The target was an N-acetyltransferase from Corynebacterium.

Target sequence: MTMLIRLALASDAPALARIRNWAAEESTALFDNTPVTVANRTRWLAEEPVVFVADVDGEVIGYASYGPFRVLTGYRHTVENSVYVLPGNQGAGIGTGLLQTLIAHAEANPDVHRMVVWIESTNEASLALHRRHGFEEKGRLTEVGYKCGRWLDVTILERAC

Starting binder sequence: MDRRRYRFRDGDDVYELILVRTGEDYWFLAIRRIRGDDARLVLTALVEEDENGKLRIFQIRRF

Modelled complex:
């Protein structure tokens, strides 16, 4: 198995849509049930977001991205990140590769001062992954999400860049 | 994580190269230009190293 972490290309829009739609439909990692089209992801990529994909044996099976934490100009130096890996790839180091590379990009980017992540509070794998990469828990929001027939807490973590 | 940082001076500018391993034979490269208190991202790229040490640089983005 050959893993490559690389920047997303416009041609990755179908894979990005597929992965996001899996996260929306089959997980609590994304608090949105609405699927996106390939055209939607093409437009997103045209906005020049920072997106890395995990290319495993020629197939994109995960991605990580960061973008504005909030739109008000005082927040312009804070970004938030997301990491998604399709199931069946546990223990292969894909999440680590994606997050390491995303953080390195953010650390090199002088416009980025801090990175924040919002993780559904029972997602122990994602919490552990982020803690290993220097994120510290700063809060927990109680029952702010509703998905899969239940109320969900969100844990907030952050790190310096 | 294998991560390396190098600095080079060119006149009043300092260029900082950051390398992070992204696969068995792959590295992510970022280059910053530092001029006094100002820093700017100059370039990102992916670097592949073959078994003979030859480098291929691709996914080059300039800023």
């Amino acid at each position: 198995m050959t893993m490559l972490i690389r920047l997303a290309l416009a041609s990755d829009a179908p894979a990005l849509a597929r992965i996001r739609n899996w996260a929306a439909e089959e997980s609590t990692a994304l608090f949105d049930n609405t699927p996106v089209t390939v055209a939607n992801r093409t437009r997103w990529l045209a906005e020049e977001p920072v997106v890395f994909v995990a290319d495993v044996d020629g197939e994109v099976i995960g991605y990580a991205s960061y973008g504005p934490f909030r739109v008000l100009t005082g927040y312009r130096h804070t970004v938030e990140n997301s990491v998604y890996v399709l199931p069946g790839n546990q223990g292969a180091g894909i999440g680590t590769g994606l997050l390491q590379t995303l953080i390195a990009h953010a650390e090199a980017n002088p416009d980025v001062h801090r990175m924040v992540v919002w993780i559904e509070s029972t997602n122990e794998a994602s919490l552990a992954l982020h803690r290993r990469h220097g994120f510290e828990e700063k809060g927990r929001l109680t029952e702010v999400g509703y998905k899969c027939g239940r109320w969900l807490d969100v844990t907030i973590l952050e790190r310096a860049c | 994580m294998d991560r390396r940082r190098y600095r080079f001076r060119d006149g009043d500018d300092v260029y900082e190269l950051i390398l992070v391993r992204t696969g068995e034979d792959y590295w992510f490269l970022a280059i910053r230009r530092i001029r006094g208190d100002d820093a700017r991202l100059v370039l990102t790229a992916l670097v592949e190293e073959d078994e003979n040490g030859k480098l291929r640089i691709f996914q080059i983005r300039r800023f």

All structures and binding outcomes here were predicted by computation, and none came from an assay.

## Round 1: position 63

With Phe63Tyr, recognition of the target was predicted to improve. The starting design could not be placed reliably on the target, whereas the variant's terminal Tyr63 hydrogen-bonded to the target's helical His105. Tyrosine adds only a hydroxyl to phenylalanine, and that group plausibly supplied an anchor. The variant became the running best.

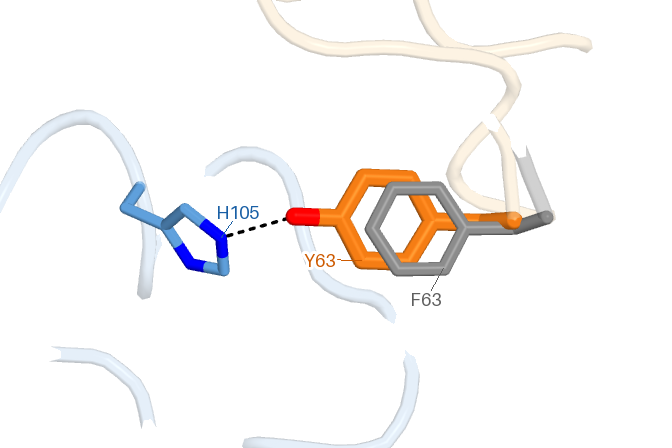
Phe63Tyr beside the target's His105, with the old side chain in gray, the new one in orange and target residues in blue. Only one of the repeated predictions is pictured each time, with dashes for its possible hydrogen bonds; the discussion ignores those that don't recur across predictions.

## Round 2: positions 24 and 59

Introduced into the running best, Glu24Val + Gln59Tyr produced no net change in predicted binding and was not kept. The binder's Gln59 had lain against the target's Leu7 and hydrogen-bonded to its backbone; tyrosine rested on the target's Arg6 and Leu9 instead, perhaps an even trade. In a binder loop, Val24 gave up glutamate's marginal contact with the target's Met3.

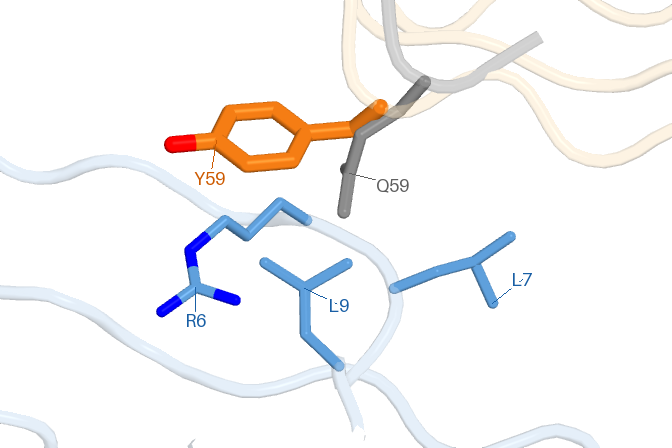
Gln59Tyr with the target's Arg6, Leu7 and Leu9.

## Round 3: positions 20, 22 and 41

The Val20His + Thr22Gln + Leu41Met variant's predicted affinity sank below the running best, and it was dropped. His20 still met the target's Gln100 and Ala104, and Met41 its Ala108 and Asn109. Gln22 gained a hydrogen bond to the target's Thr101 but lost its Ile5. Such similar contacts did not explain the decline.

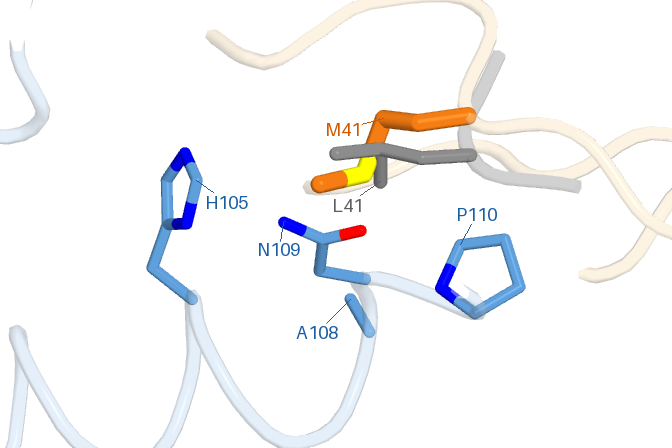
Leu41Met with the target's His105, Ala108, Asn109 and Pro110.

## Round 4: position 23

With Gly23Ser, predicted recognition continued essentially unaltered. Glycine, in the binder's second strand, had only grazed the target's Met3, while serine lay against it and hydrogen-bonded to its backbone. The extra bond brought no clear benefit, so glycine stayed.

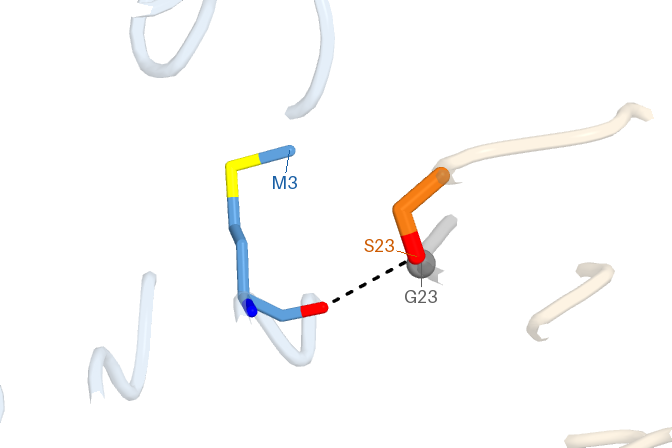
Gly23Ser with the target's Met3.

## Round 5: positions 18, 32 and 46

Ile18Met + Arg32His + Leu46Lys produced a large loss in predicted binding and was discarded. The binder's Ile18 and Arg32 had both touched the target's Ala108, Arg32 had hydrogen-bonded to the backbone of its Glu107, and Leu46 had met its Arg6. The variant had no dependable placement. Lysine beside the target's arginine might have been repelled, but no substitution was tested separately.

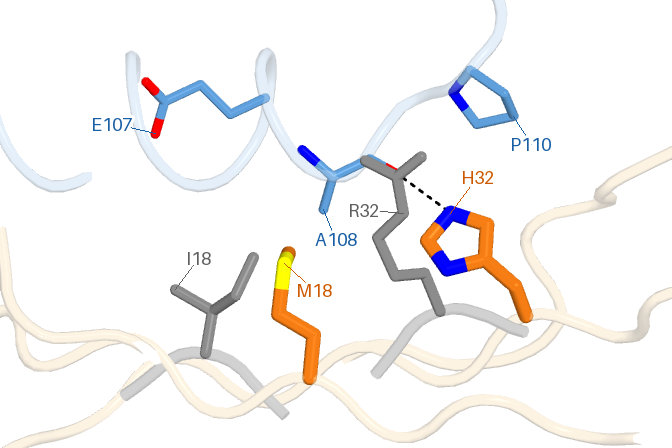
Arg32His and Ile18Met with the target's Glu107, Ala108 and Pro110.

## Round 6: positions 24 and 32

The Glu24Leu + Arg32Tyr variant's predicted affinity fell far below the running best, which stood. Again no reliable complex emerged. Binder position 24 had been peripheral and had accepted valine in round 2, so suspicion fell on position 32. A rigid ring may have been unable to follow arginine's reach to the target's Glu107 and Ala108, though this was not isolated.

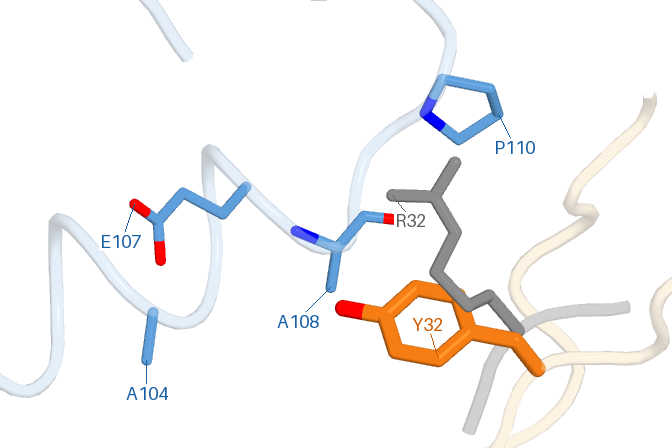
Arg32Tyr with the target's Ala104, Glu107, Ala108 and Pro110.

## Round 7: position 46

With Leu46Phe, recognition was predicted to remain about the same. Leucine, in the binder's fourth strand, had touched only the target's Arg6; the larger ring also reached its Ile5, Phe52 and Thr101. Elsewhere, the binder's Arg5 gained a salt bridge to the target's Glu107, while the binder's Thr22 left the target's Thr101. Broader contact did not yield a net gain, and leucine stayed.

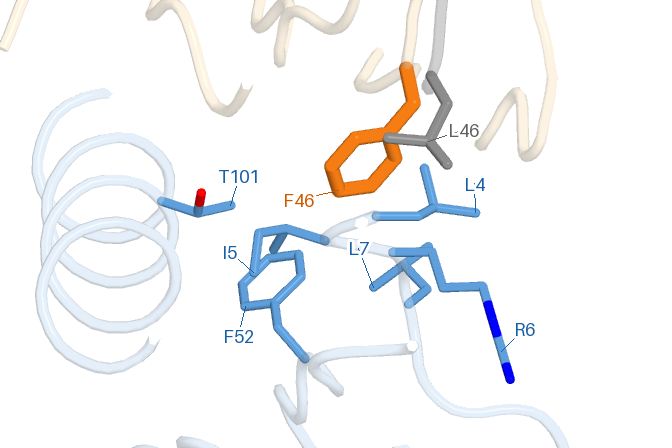
Leu46Phe with the target's Ile5, Arg6, Phe52 and Thr101.

## Round 8: positions 21, 28 and 59

Arg21Gln + Phe28Asn + Gln59Phe produced no net change in computed binding and was not kept. The binder's Phe28 had spanned the target's Phe52, Thr101, Ala104 and His105. Asparagine retained only Thr101 but hydrogen-bonded to the backbone of the target's Ile5, possibly compensating. Phe59 shifted onto the target's Arg6 and Leu9, as tyrosine had, and Gln21 lost a faint contact with its Gln100.

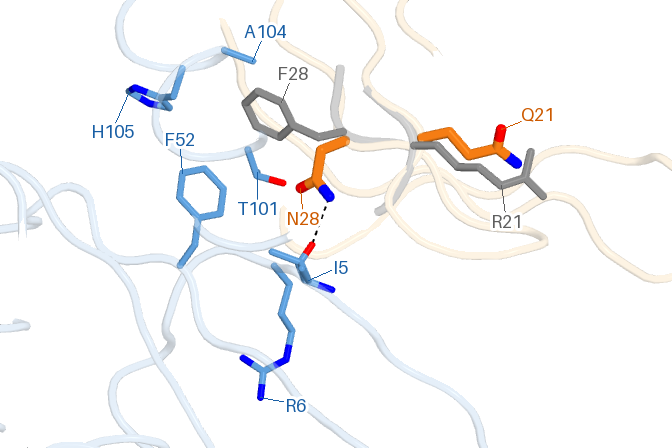
Phe28Asn and Arg21Gln with the target's Ile5, Phe52, Thr101, Ala104 and His105.

## Round 9: position 59

The Gln59Glu variant's predicted affinity dropped below the running best, and glutamine stayed. The binder had been hydrogen-bonded to the backbone of the target's Leu7, but now its placement was uncertain. Glutamate is similar in shape, yet it is charged and lacks the amide hydrogen donor. Since uncharged rings had been tolerated here, the charge seemed the likelier problem.

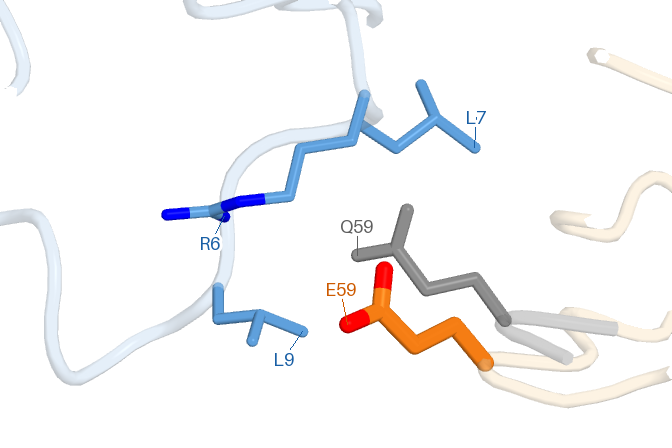
Gln59Glu with the target's Arg6, Leu7 and Leu9.

## Round 10: position 5

With Arg5Gln, predicted recognition was effectively unchanged. Neither side chain, in the binder's first strand, made a lasting contact with the target, consistent with the indifference. Arginine was retained.

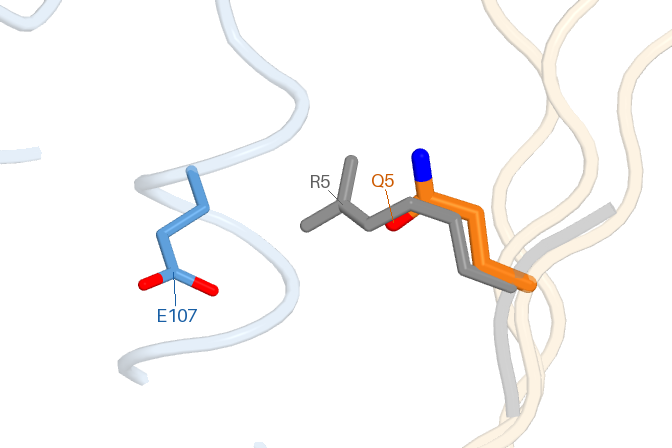
Arg5Gln with the target's Glu107.

## Round 11: positions 2, 3 and 28

Asp2Lys + Arg3Phe + Phe28Ile produced a loss in predicted binding and was set aside. Phe3 could not maintain arginine's salt bridge to the target's Glu107. The smaller Ile28 kept the target's Ala104 and His105 but no longer reached its Phe52 or Thr101. Either loss could have mattered, while binder position 2 had no regular partner before or after.

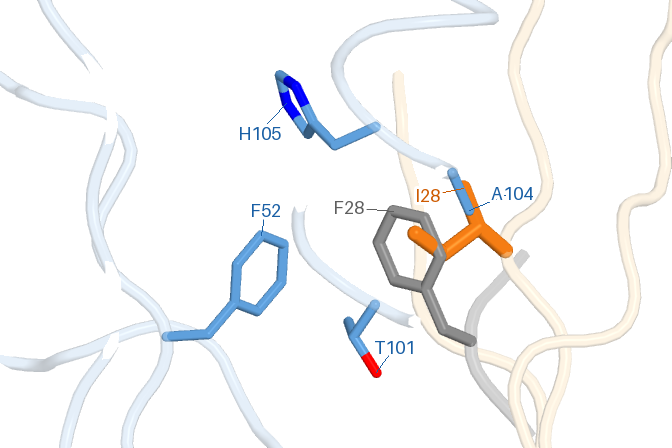
Phe28Ile with the target's Phe52, Thr101, Ala104 and His105.

## Round 12: positions 3, 23 and 40

The Arg3Tyr + Gly23Ile + Arg40Leu variant's predicted affinity was lower than that of the running best, which stood. Tyr3 replaced the salt bridge to the target's Glu107 with a hydrogen bond. Ile23 settled against the target's Met3 and Ile5, and position 40 still only brushed its Pro110. As in round 11, the binder's Arg32 also lost its backbone bond to Glu107. Weakened ties to this target residue were a plausible shared cause.

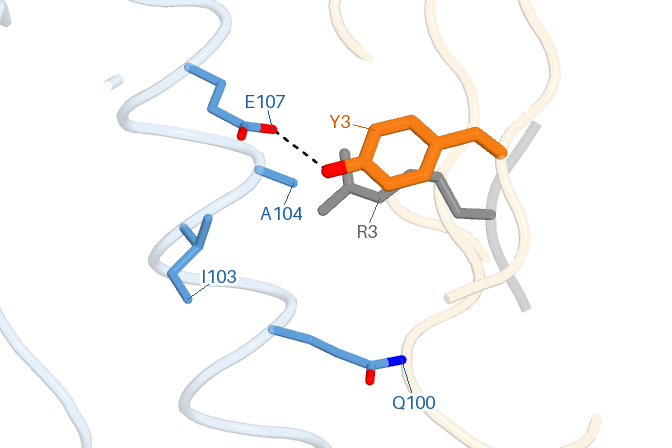
Arg3Tyr with the target's Gln100, Ala104 and Glu107.

## Round 13: positions 23 and 44

With Gly23Ser + Thr44Val, recognition was predicted to improve, and the variant became the running best. Threonine had only skimmed the target's Leu7 and His105, whereas Val44 sat against His105. Ser23 made no lasting contact this time. Because serine alone had been neutral, the gain pointed to valine, alone or in combination. Exchanging a hydroxyl for a methyl probably suited the largely nonpolar surroundings.

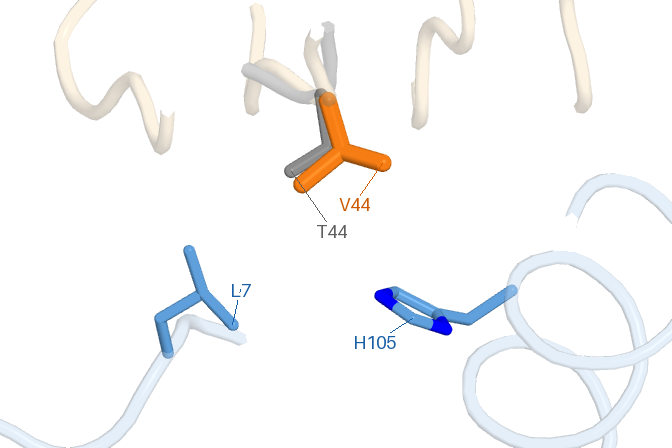
Thr44Val with the target's Leu7 and His105.

## Round 14: position 59

Introduced into the new running best, Gln59Glu again produced a loss in predicted binding and was rejected. Glutamine had touched the target's Arg6 and Leu7 and bonded to the Leu7 backbone. Glutamate kept only a slight contact with Arg6 and formed no salt bridge. An opposite charge nearby was evidently not enough to favor an acid.

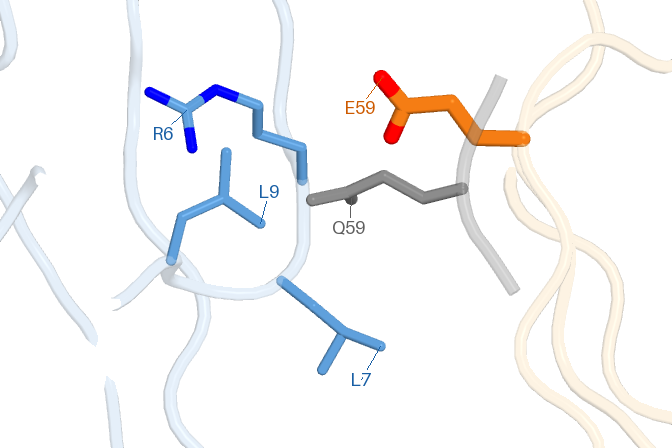
Gln59Glu with the target's Arg6, Leu7 and Leu9.

## Round 15: positions 26, 28 and 46

The Tyr26Asp + Phe28Asn + Leu46Asp variant's predicted affinity sank far below the running best, and it was discarded. The original side chains had covered the target's Leu4, its Ala104 and His105, and its Leu7, respectively. With all three replaced, no credible placement remained. Asn28 had been tolerated in round 8, so the two acids facing leucines, or the cumulative loss of nonpolar surface, seemed more likely responsible.

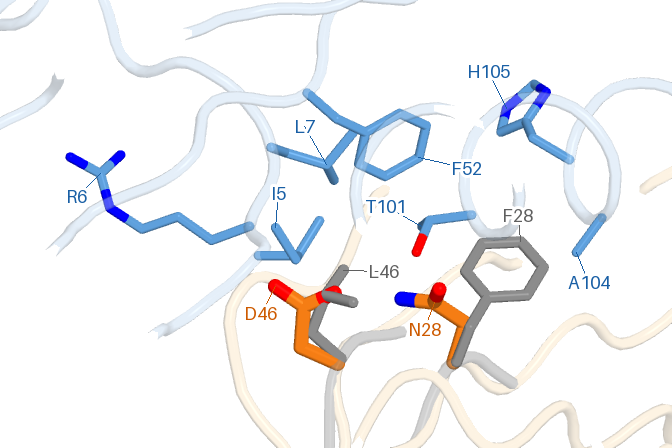
Phe28Asn and Leu46Asp, laid onto the earlier design's pose, with the target's Ile5, Leu7, Phe52, Ala104 and His105.

## Round 16: positions 32, 46 and 47

With Arg32Lys + Leu46Phe + Val47Leu, predicted recognition improved, and all three were carried forward. Lys32, still long and positive, kept the target's Ala108 and added its Pro110. Phe46 extended from the target's Leu7 to its Ile5, Arg6, Phe52 and Thr101, linking strand and helix. Binder position 47 stayed out of contact. Phe46 alone had been neutral in an earlier background, so the credit could not be assigned.

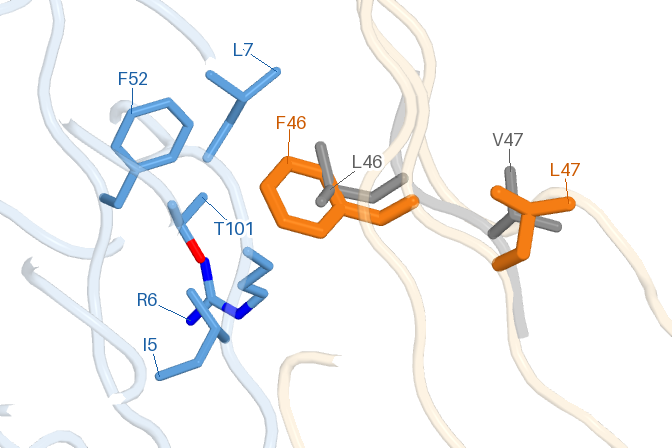
Leu46Phe and Val47Leu with the target's Ile5, Arg6, Leu7, Phe52 and Thr101.

## Round 17: position 55

Leu55Phe produced a gain in predicted binding, and the variant became the running best. Neither residue, in the binder's fifth strand, engaged the target, and the binder's Arg21 lost a backbone hydrogen bond to the target's Gln100. The contacts did not explain the gain; an effect on the binder's own fold was possible.

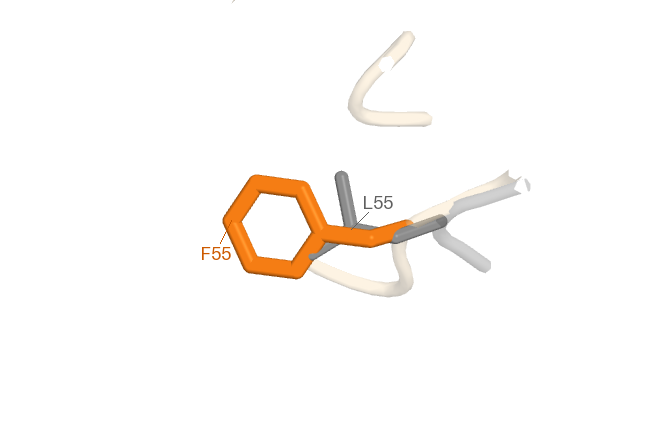
Leu55Phe, with no target residue close enough to be drawn.

## Round 18: positions 25 and 60

The Asp25Pro + Ile60Lys variant's predicted affinity stayed about level with the running best, and it was not kept. Neither binder position, one in a loop and one in the fifth strand, had a consistent target partner before or after.

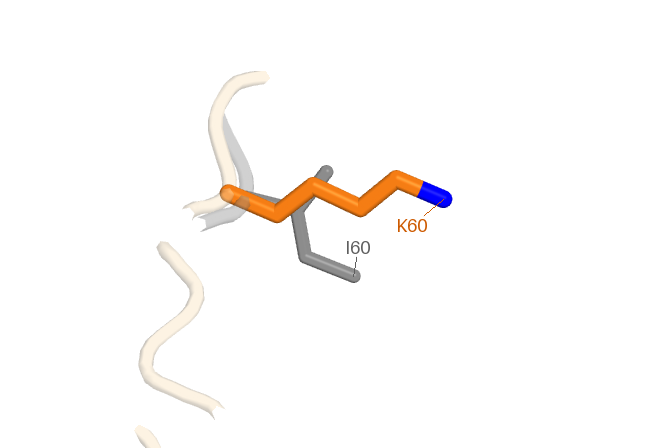
Ile60Lys, with no target residue close enough to be drawn.

## The design and its target

The overall best came from round 17 and carried Gly23Ser + Arg32Lys + Thr44Val + Leu46Phe + Val47Leu + Leu55Phe + Phe63Tyr. It was predicted to bind far better than the start, with a confidently modelled interface.

Final binder sequence: MDRRRYRFRDGDDVYELILVRTSEDYWFLAIKRIRGDDARLVLVAFLEEDENGKFRIFQIRRY

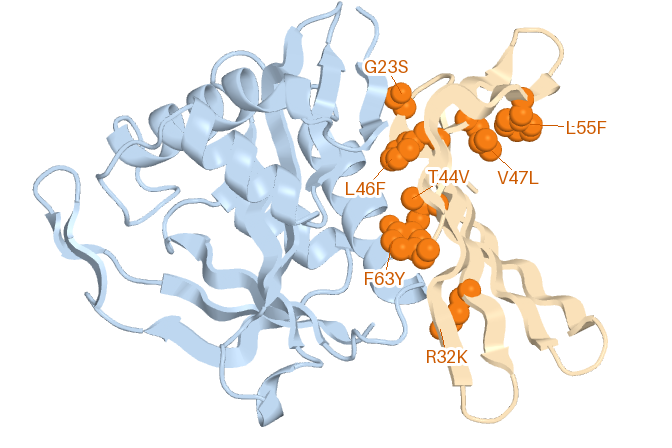
The whole final complex, with the target in pale blue, the binder in pale orange and side chains that differ from the start as orange spheres.

The predictions favored a largely nonpolar binder sheet covering the target's first strand and its helix from Gln100 to Ala108. At the center, the binder's Phe28 and Phe46 shared the target's Phe52 and Thr101, although neither ring was indispensable in every background. Aliphatic side chains at binder positions 18, 20, 41 and 44 and a ring at 26 filled out this surface.

Around it, the predictions favored tyrosine at binder position 63, hydrogen-bonding to the target's His105, and an uncharged residue at 59, where glutamine bonded to the backbone of its Leu7. They also appeared to favor arginine at binder position 3, paired with the target's Glu107, and a long, positive side chain at 32 beside its Ala108. Away from the interface, phenylalanine was preferred to leucine at binder position 55.

The clearest thing to avoid was glutamate at binder position 59. Rings at 3 or 32 and charges at 26 or 46 were also disfavored, though only in combination with other substitutions. Extra contacts alone did not ensure better predicted binding.